The target is cytochrome b5 from Candidatus Schekmanbacteria.

Target sequence: MNEKVFDEAELKKFDGKEGRKAYVAVNGKVYDITESDLWQDGEHGGIHVAGQDLTDEIDNGPHGEDIMENWPVVGTFKS

Starting binder sequence: GEPRLTERERRRAVAQYRRFIATGKSARYERLLRRAARRTRSPRMRAYFEGGLEFLRAAREGRLAELLRTPRGARYYKEALQDPSQFAFVQAAR

In silico complex, binder last:
């Protein structure tokens, strides 16, 4: 399958609301996090994360980009 | 049957948290975990965020290796490594 290139507007469409897929971008890759158990229980602590480029936030937690290894890449991100 | 961490995995986890604390970013991360725990309506999610606070506290007090030897600590750490939202809610709570 051809890899899709997302810009910010296209990424925003995948916000996990109303049955939509939940995607995030990290370091130029777009990941499908729709099946995350922590997301599927509703809010992530009242904080919405899907549909966003999280590259500038990846080092604000203790584990960094390594946590993305478990999620499928669905494209690349052009900022 | 619960997952266990090897000694190498425990040392890696401790080093990750020490480096994170040394960056000076851990106080902001703590605030966002506390906010997330207060905001969630899910008991499961509240317990998850509170586990993150417990880990950060244990790391600051030099007790993280001990916590990681327990089945509960090992289980939490393995779950936390799979959470793509963890650093994102730091951003979203601004």
């Amino acid at each position: 399958m051809n890899e899709k290139v997302f810009d910010e507007a296209e990424l925003k469409k995948f916000d996990g609301k109303e049955g939509r897929k939940a995607y995030v971008a990290v370091n130029g890759k777009v990941y499908d996090i729709t099946e995350s158990d922590l997301w599927q229980d509703g809010e992530h602590g009242g904080i919405h994360v899907a549909g966003q480029d999280l590259t500038d936030e990846i080092d604000n937690g203790p584990h960094g980009e390594d946590i993305m290894e478990n999620w499928p890449v669905v494209g690349t991100f052009k900022s | 049957g619960e997952p266990r961490l090897t000694e190498r995995e425990r040392r890696r986890a401790v080093a990750q948290y020490r480096r994170f604390i040394a960056t000076g970013k851990s106080a902001r991360y703590e605030r966002l975990l506390r906010r997330a725990a207060r905001r969630t309506r899910s008991p499961r999610m509240r317990a998850y965020f509170e586990g993150g606070l417990e880990f950060l506290r244990a790391a600051r007090e030099g007790r993280l290796a001990e916590l990681l030897r327990t089945p509960r600590g090992a289980r939490y750490y393995k779950e936390a490594l799979q959470d793509p939202s963890q650093f994102a809610f730091v951003q979203a709570a601004r």

Every structure and outcome here is a computed prediction, and none has been measured.

Is the p.Ala92Gly variant a weaker or stronger partner for the target than the starting binder, our first reference?

Prediction: Apparently neither. Ala92, in the binder's sixth helix, only grazes the target's Ile47, and glycine makes no lasting contact, so the methyl group seems dispensable. New contacts from the binder's Ser85 and Gln91 bring no net gain, and the reference stays.

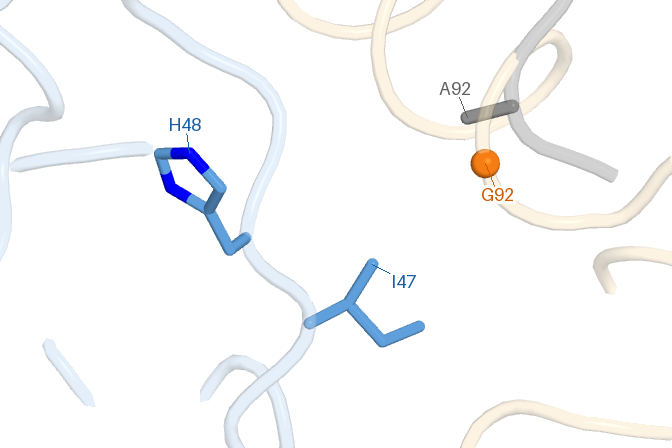
The p.Ala92Gly change near Ile47 and His48, with the old side chain gray, the new residue orange and the target's residues blue. Each close-up shows one of several predicted models, with close polar atoms joined by dashes; the text goes by what most predictions agree on, which may be fewer bonds.

What is the expected binding outcome of p.Pro84Arg/p.Gln91Glu relative to the reference?

Prediction: Likely comparable. In helix 6, Pro84 rests against the target's Ile33, Met68 and Trp71, whereas arginine forms a salt bridge with its Asp37. Gln91 skims the target's Gln52, while glutamate lies against its Ile47. The binder shifts, perhaps trading nonpolar contact for a charge pair of similar worth. Neither change is kept.

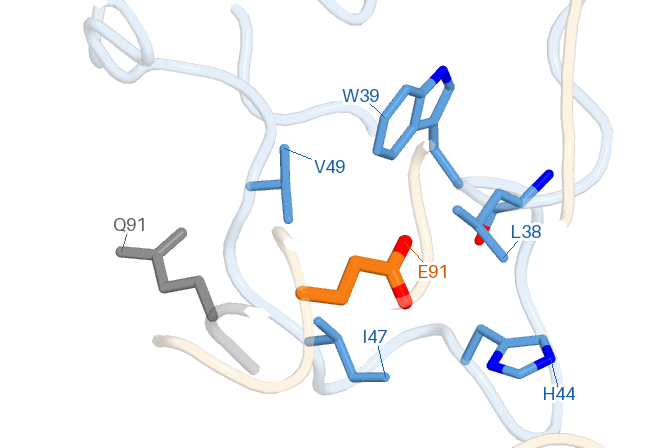
The p.Gln91Glu change, with the old binder laid onto the new pose, near the target's Trp39, His44, Ile47 and Val49.

True or false: with p.Gln82Arg/p.Gln91Phe, the binder no longer binds the target as well as the reference does.

Prediction: False; it binds better now. Loop residue 82 keeps its backbone hydrogen bond to the target's Trp71. At 91, glutamine's light touch on the target's Gln52 gives way to a ring lying against His48, Val49 and Gln52. The ring may bury more surface, and arginine may suit this acidic target, but their effects cannot be separated. This variant becomes the reference.

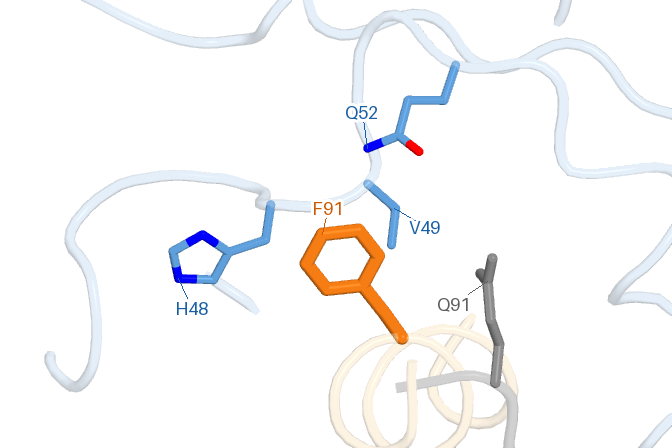
The p.Gln91Phe change, with the old binder laid onto the new pose, beside the target's His48, Val49 and Gln52.

If we swap in p.Phe20Met/p.Ala80Leu, does the binder hold onto the target any differently?

Prediction: Yes, it loses hold badly, and no reliable binding arrangement emerges. In the reference, Phe20 of helix 1 covers the target's Asn60, Gly61 and Pro62, while loop residue Ala80 has no consistent contact. Flexible methionine may be a poor substitute for a flat ring, or leucine may crowd the loop. Either could be responsible, and both are dropped.

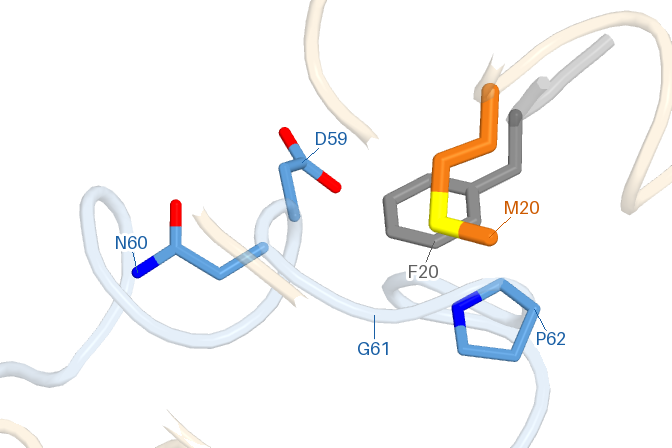
The p.Phe20Met change beside the target's Asp59, Asn60, Gly61 and Pro62.

Would p.Phe87Val strengthen how the binder grips the target?

Prediction: No, it weakens the grip. Phe87 extends from helix 6 onto the target's Ile58 and Ile67, but valine only brushes these and Glu57. The binder moves, and its Gln16 loses hydrogen bonds to the target's His63 and Asp66. Valine is probably too short to fill this hydrophobic site, and Phe87 stays.

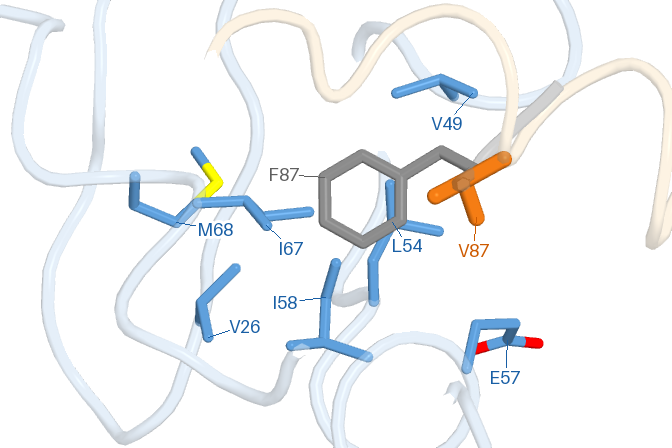
The p.Phe87Val change among the target's Leu54, Glu57, Ile58, Ile67 and Met68.

Is p.Tyr29Lys bad news for binding?

Prediction: No, neither good nor bad. Tyr29 in helix 2 sits on the target's Gly61 and Pro62, while lysine hardly reaches Pro62. The binder's Gln16 and Tyr17 lose hydrogen bonds to the target's His63, but its Arg28 gains a salt bridge to Glu57, which may compensate. The ring appears replaceable, though the reference is unchanged.

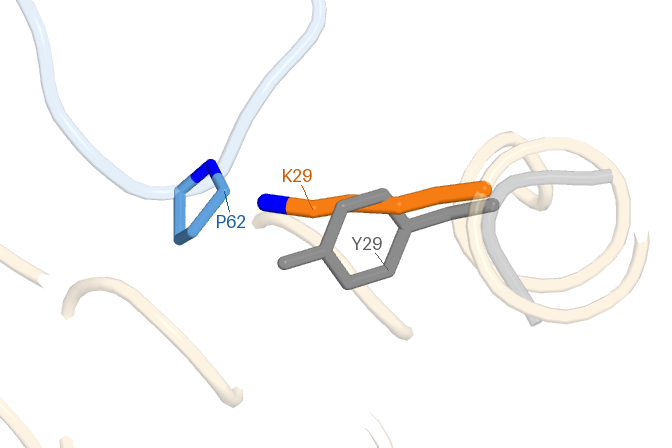
The p.Tyr29Lys change, with the old binder laid onto the new pose, next to the target's Pro62.

Does p.Leu81Gly make the binder a weaker or stronger partner for the target?

Prediction: Much weaker, it appears. Leu81, in the loop before helix 6, leans on the target's His63, and with glycine the binder finds no dependable placement. Besides removing that contact, glycine frees the backbone and may loosen the loop that positions the helix. Leucine is retained.

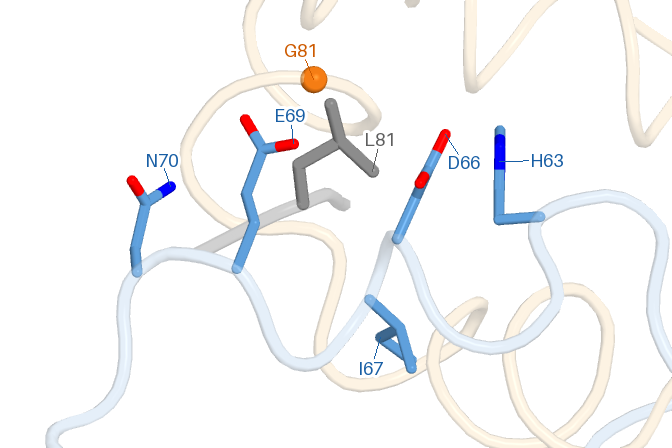
The p.Leu81Gly variant laid onto the earlier design's pose, near the target's His63, Asp66 and Ile67.

Relative to the reference, what binding outcome is expected for p.Arg94Trp?

Prediction: Likely comparable. Arg94, the binder's last residue, has only a glancing contact with the target's Glu57, and tryptophan settles on nothing. The binder's Phe91 leaves the target's His48 and Val49 for Asn60, with no net effect. A large ring seems to offer little on this loose end, and it is not adopted.

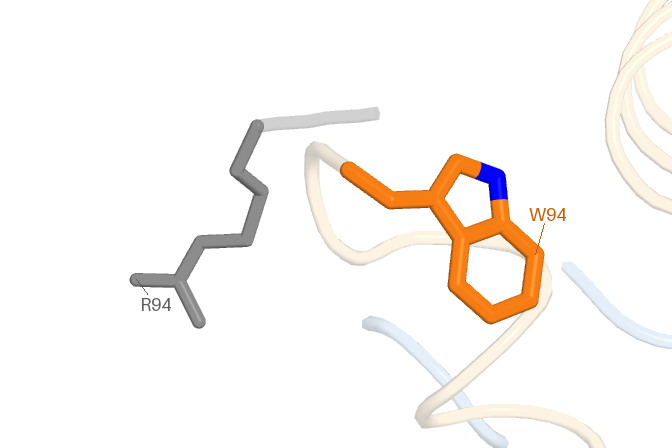
The p.Arg94Trp change, with the old binder laid onto the new pose and no target residue close enough to draw.

True or false: with p.Asp83Tyr, the binder no longer matches the reference in binding the target.

Prediction: True, it binds less well. Loop residue Asp83 hydrogen-bonds to the target's Ser36 and rests against Leu38, despite the like charge of nearby Asp37. Tyrosine removes that repulsion but loses the hydrogen bond and scarcely meets Leu38, and the binder shifts. A short hydrogen-bond acceptor seems to fit better than a bulky ring, so Asp83 stays.

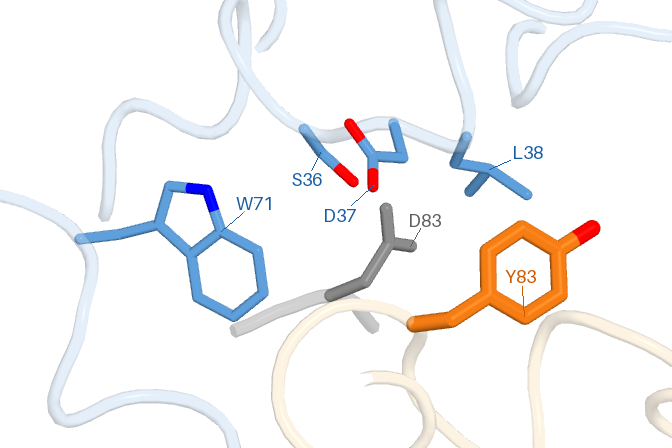
The p.Asp83Tyr change beside the target's Ser36, Asp37, Leu38 and Trp71.

With p.Met45Asp swapped in, does the binder hold the target any differently?

Prediction: Not really; much the same as before. Met45 in helix 3 contacts the target's Leu38, whereas aspartate just grazes its His44. The binder repositions, losing the backbone hydrogen bond from its Arg82 to the target's Trp71 while its Phe89 reaches Gly45. Methionine's contact looks nonessential, but the change is not carried forward.

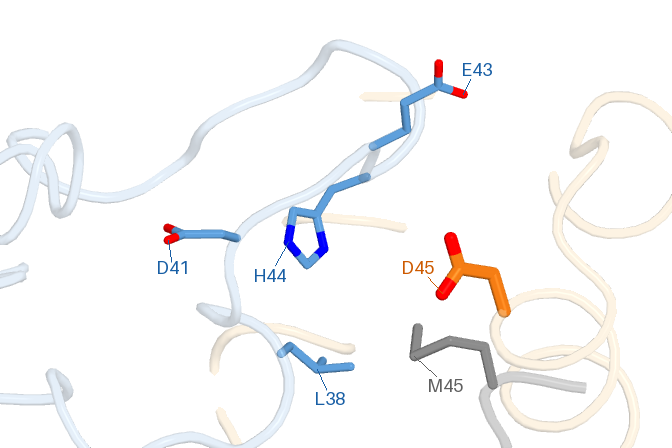
The p.Met45Asp change near the target's Leu38, Asp41, Glu43 and His44.

Would p.Lys25Tyr tighten the binder's grip on the target?

Prediction: No, it weakens the grip. Lys25 in helix 2 lightly touches the target's Asp59 and Asn60. Tyrosine sits more fully on Asn60, but the binder shifts, taking its Tyr29 off Gly61 and Pro62 and its Phe87 off Ile58. The ring may disturb the wider fit, and losing a positive charge near Asp59 may add to the cost. Lysine stays.

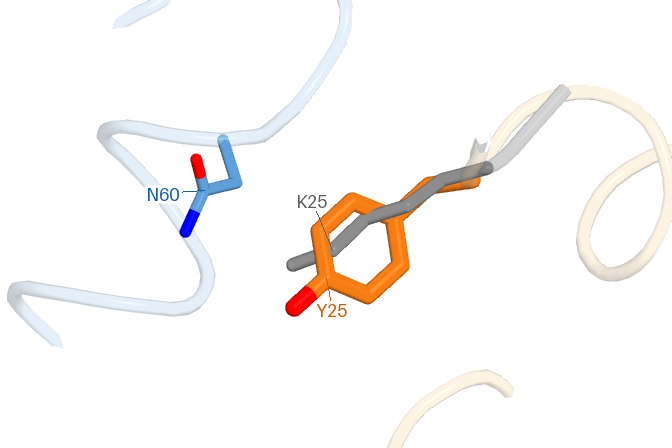
The p.Lys25Tyr change, with the old binder laid onto the new pose, beside the target's Asn60.

May I ask whether p.Phe87Gly is bad news for binding?

Prediction: Yes, it's very bad news. Glycine leaves no side chain to cover the target's Ile58 and Ile67, and no convincing complex forms. It may also destabilize helix 6. Together with the milder setback from valine, this suggests that position 87 needs substantial hydrophobic bulk. The variant is set aside.

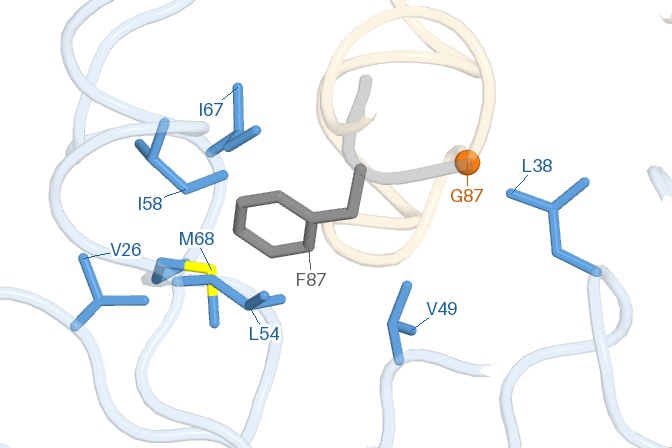
The p.Phe87Gly change among the target's Val49, Leu54, Ile58, Ile67 and Met68.

Is the p.Phe91Leu variant a weaker or stronger partner than the reference?

Prediction: Apparently neither. Phe91 in helix 6 lies against the target's His48, Val49 and Gln52, and leucine lies against its Glu57 instead. The binder's Gln16 also gives up its hydrogen bond to His63. Position 91 evidently needs neither an aromatic ring nor one fixed set of partners. The reference keeps phenylalanine.

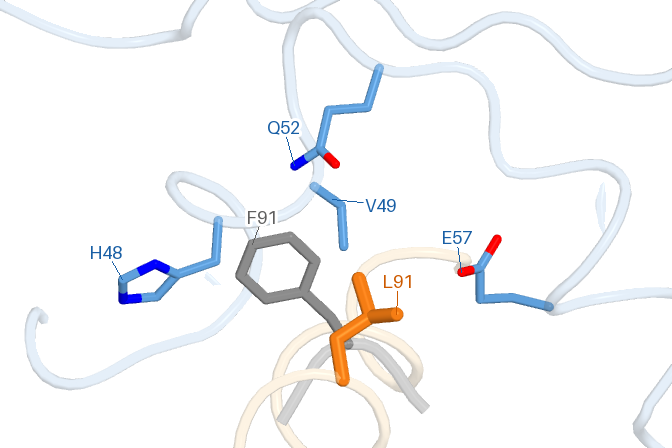
The p.Phe91Leu change near the target's His48, Val49, Gln52 and Glu57.

How is p.Tyr17Asn expected to bind relative to the reference?

Prediction: Binding is likely impaired. Tyr17 in helix 1 covers the target's Pro62 and His63 and hydrogen-bonds to the latter, while the shorter asparagine only skims Pro62. Because that hydrogen bond also vanishes in p.Tyr29Lys without a net penalty, the lost ring surface is the likelier cause. Tyrosine is kept.

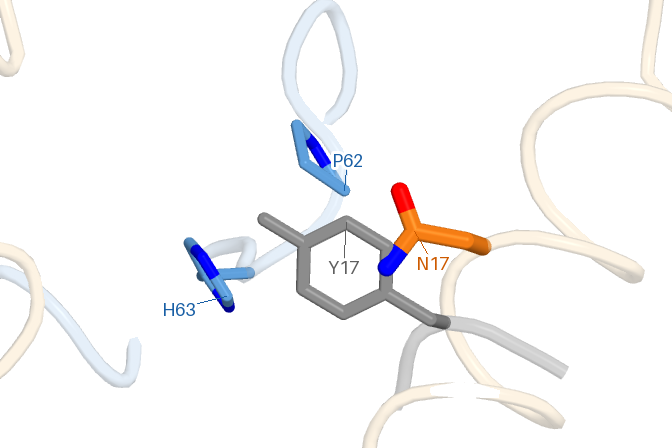
The p.Tyr17Asn change beside the target's Pro62 and His63.

True or false: with p.Phe87Ile, the binder no longer binds as well as the reference.

Prediction: False; it binds better now. Isoleucine keeps phenylalanine's contacts with the target's Ile58 and Ile67 and adds Glu57. The binder's Arg12 gains a salt bridge to Glu69, and its Leu81 swaps packing on His63 for a backbone hydrogen bond. One carbon larger than valine, isoleucine may fill the site while seating the binder more comfortably than the ring does. This variant becomes the reference.

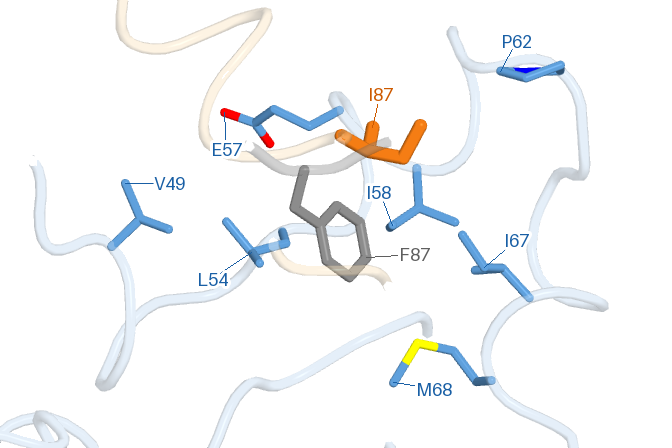
The p.Phe87Ile change among the target's Leu54, Glu57, Ile58, Ile67 and Met68.

If we swap in p.Ser85Val/p.Gln86Leu, does the binder's hold on the target differ?

Prediction: Yes, it holds on far better. In helix 6, Ser85 hydrogen-bonds to the target's Ser36 and touches Leu38; valine gives up that bond but nestles against Ser36, Leu38 and Trp39. Gln86 hardly meets Leu38, whereas leucine presses against it. The binder's Ala80 also reaches Leu38, and its Arg82 gains a salt bridge to Asp66. Fuller burial of this hydrophobic patch plausibly explains the gain, though neither change is tested alone. Both are kept.

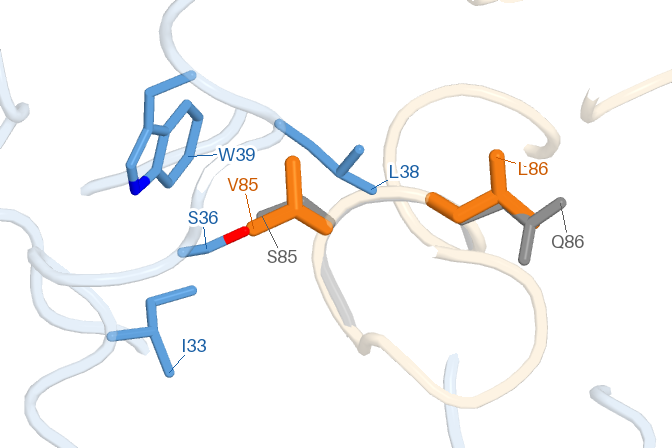
The p.Ser85Val/p.Gln86Leu changes beside the target's Ile33, Ser36, Leu38 and Trp39.

The best design overall carries p.Gln82Arg/p.Ser85Val/p.Gln86Leu/p.Phe87Ile/p.Gln91Phe. It is predicted to bind far better than the starting binder, with a confidently modelled interface.

Final binder sequence: GEPRLTERERRRAVAQYRRFIATGKSARYERLLRRAARRTRSPRMRAYFEGGLEFLRAAREGRLAELLRTPRGARYYKEALRDPVLIAFVFAAR

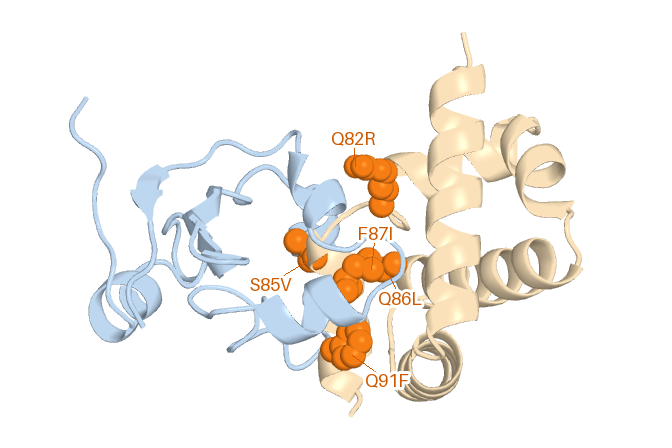
The whole final complex, with the target pale blue, the binder pale orange and the side chains that differ from the start as orange spheres.

For this target, the predictions favor a hydrophobic face on the binder's helix 6. Position 87 needs enough bulk to cover the target's Ile58 and Ile67, with isoleucine the best of those tried. Valine and leucine at 85 and 86 together suit the patch around Leu38 and Trp39, and position 91 accepts phenylalanine or leucine. In the preceding loop, the predictions favor keeping Leu81, along with Asp83 for its hydrogen bond to the target's Ser36.

In helix 1, they favor the Tyr17 ring over the target's Pro62 and His63, and possibly the Phe20 ring over Gly61 and Pro62. Positive side chains complement the acidic surroundings: the binder's Arg12 and Arg82 pair with Asp66 and Glu69, and its Arg44 with Asp41, though none is tested alone. Binder positions 29, 45, 92 and 94 tolerate the substitutions tried. The predictions argue against glycine at 81 or 87, valine at 87, asparagine at 17, tyrosine at 25 or 83, and methionine at 20 combined with leucine at 80.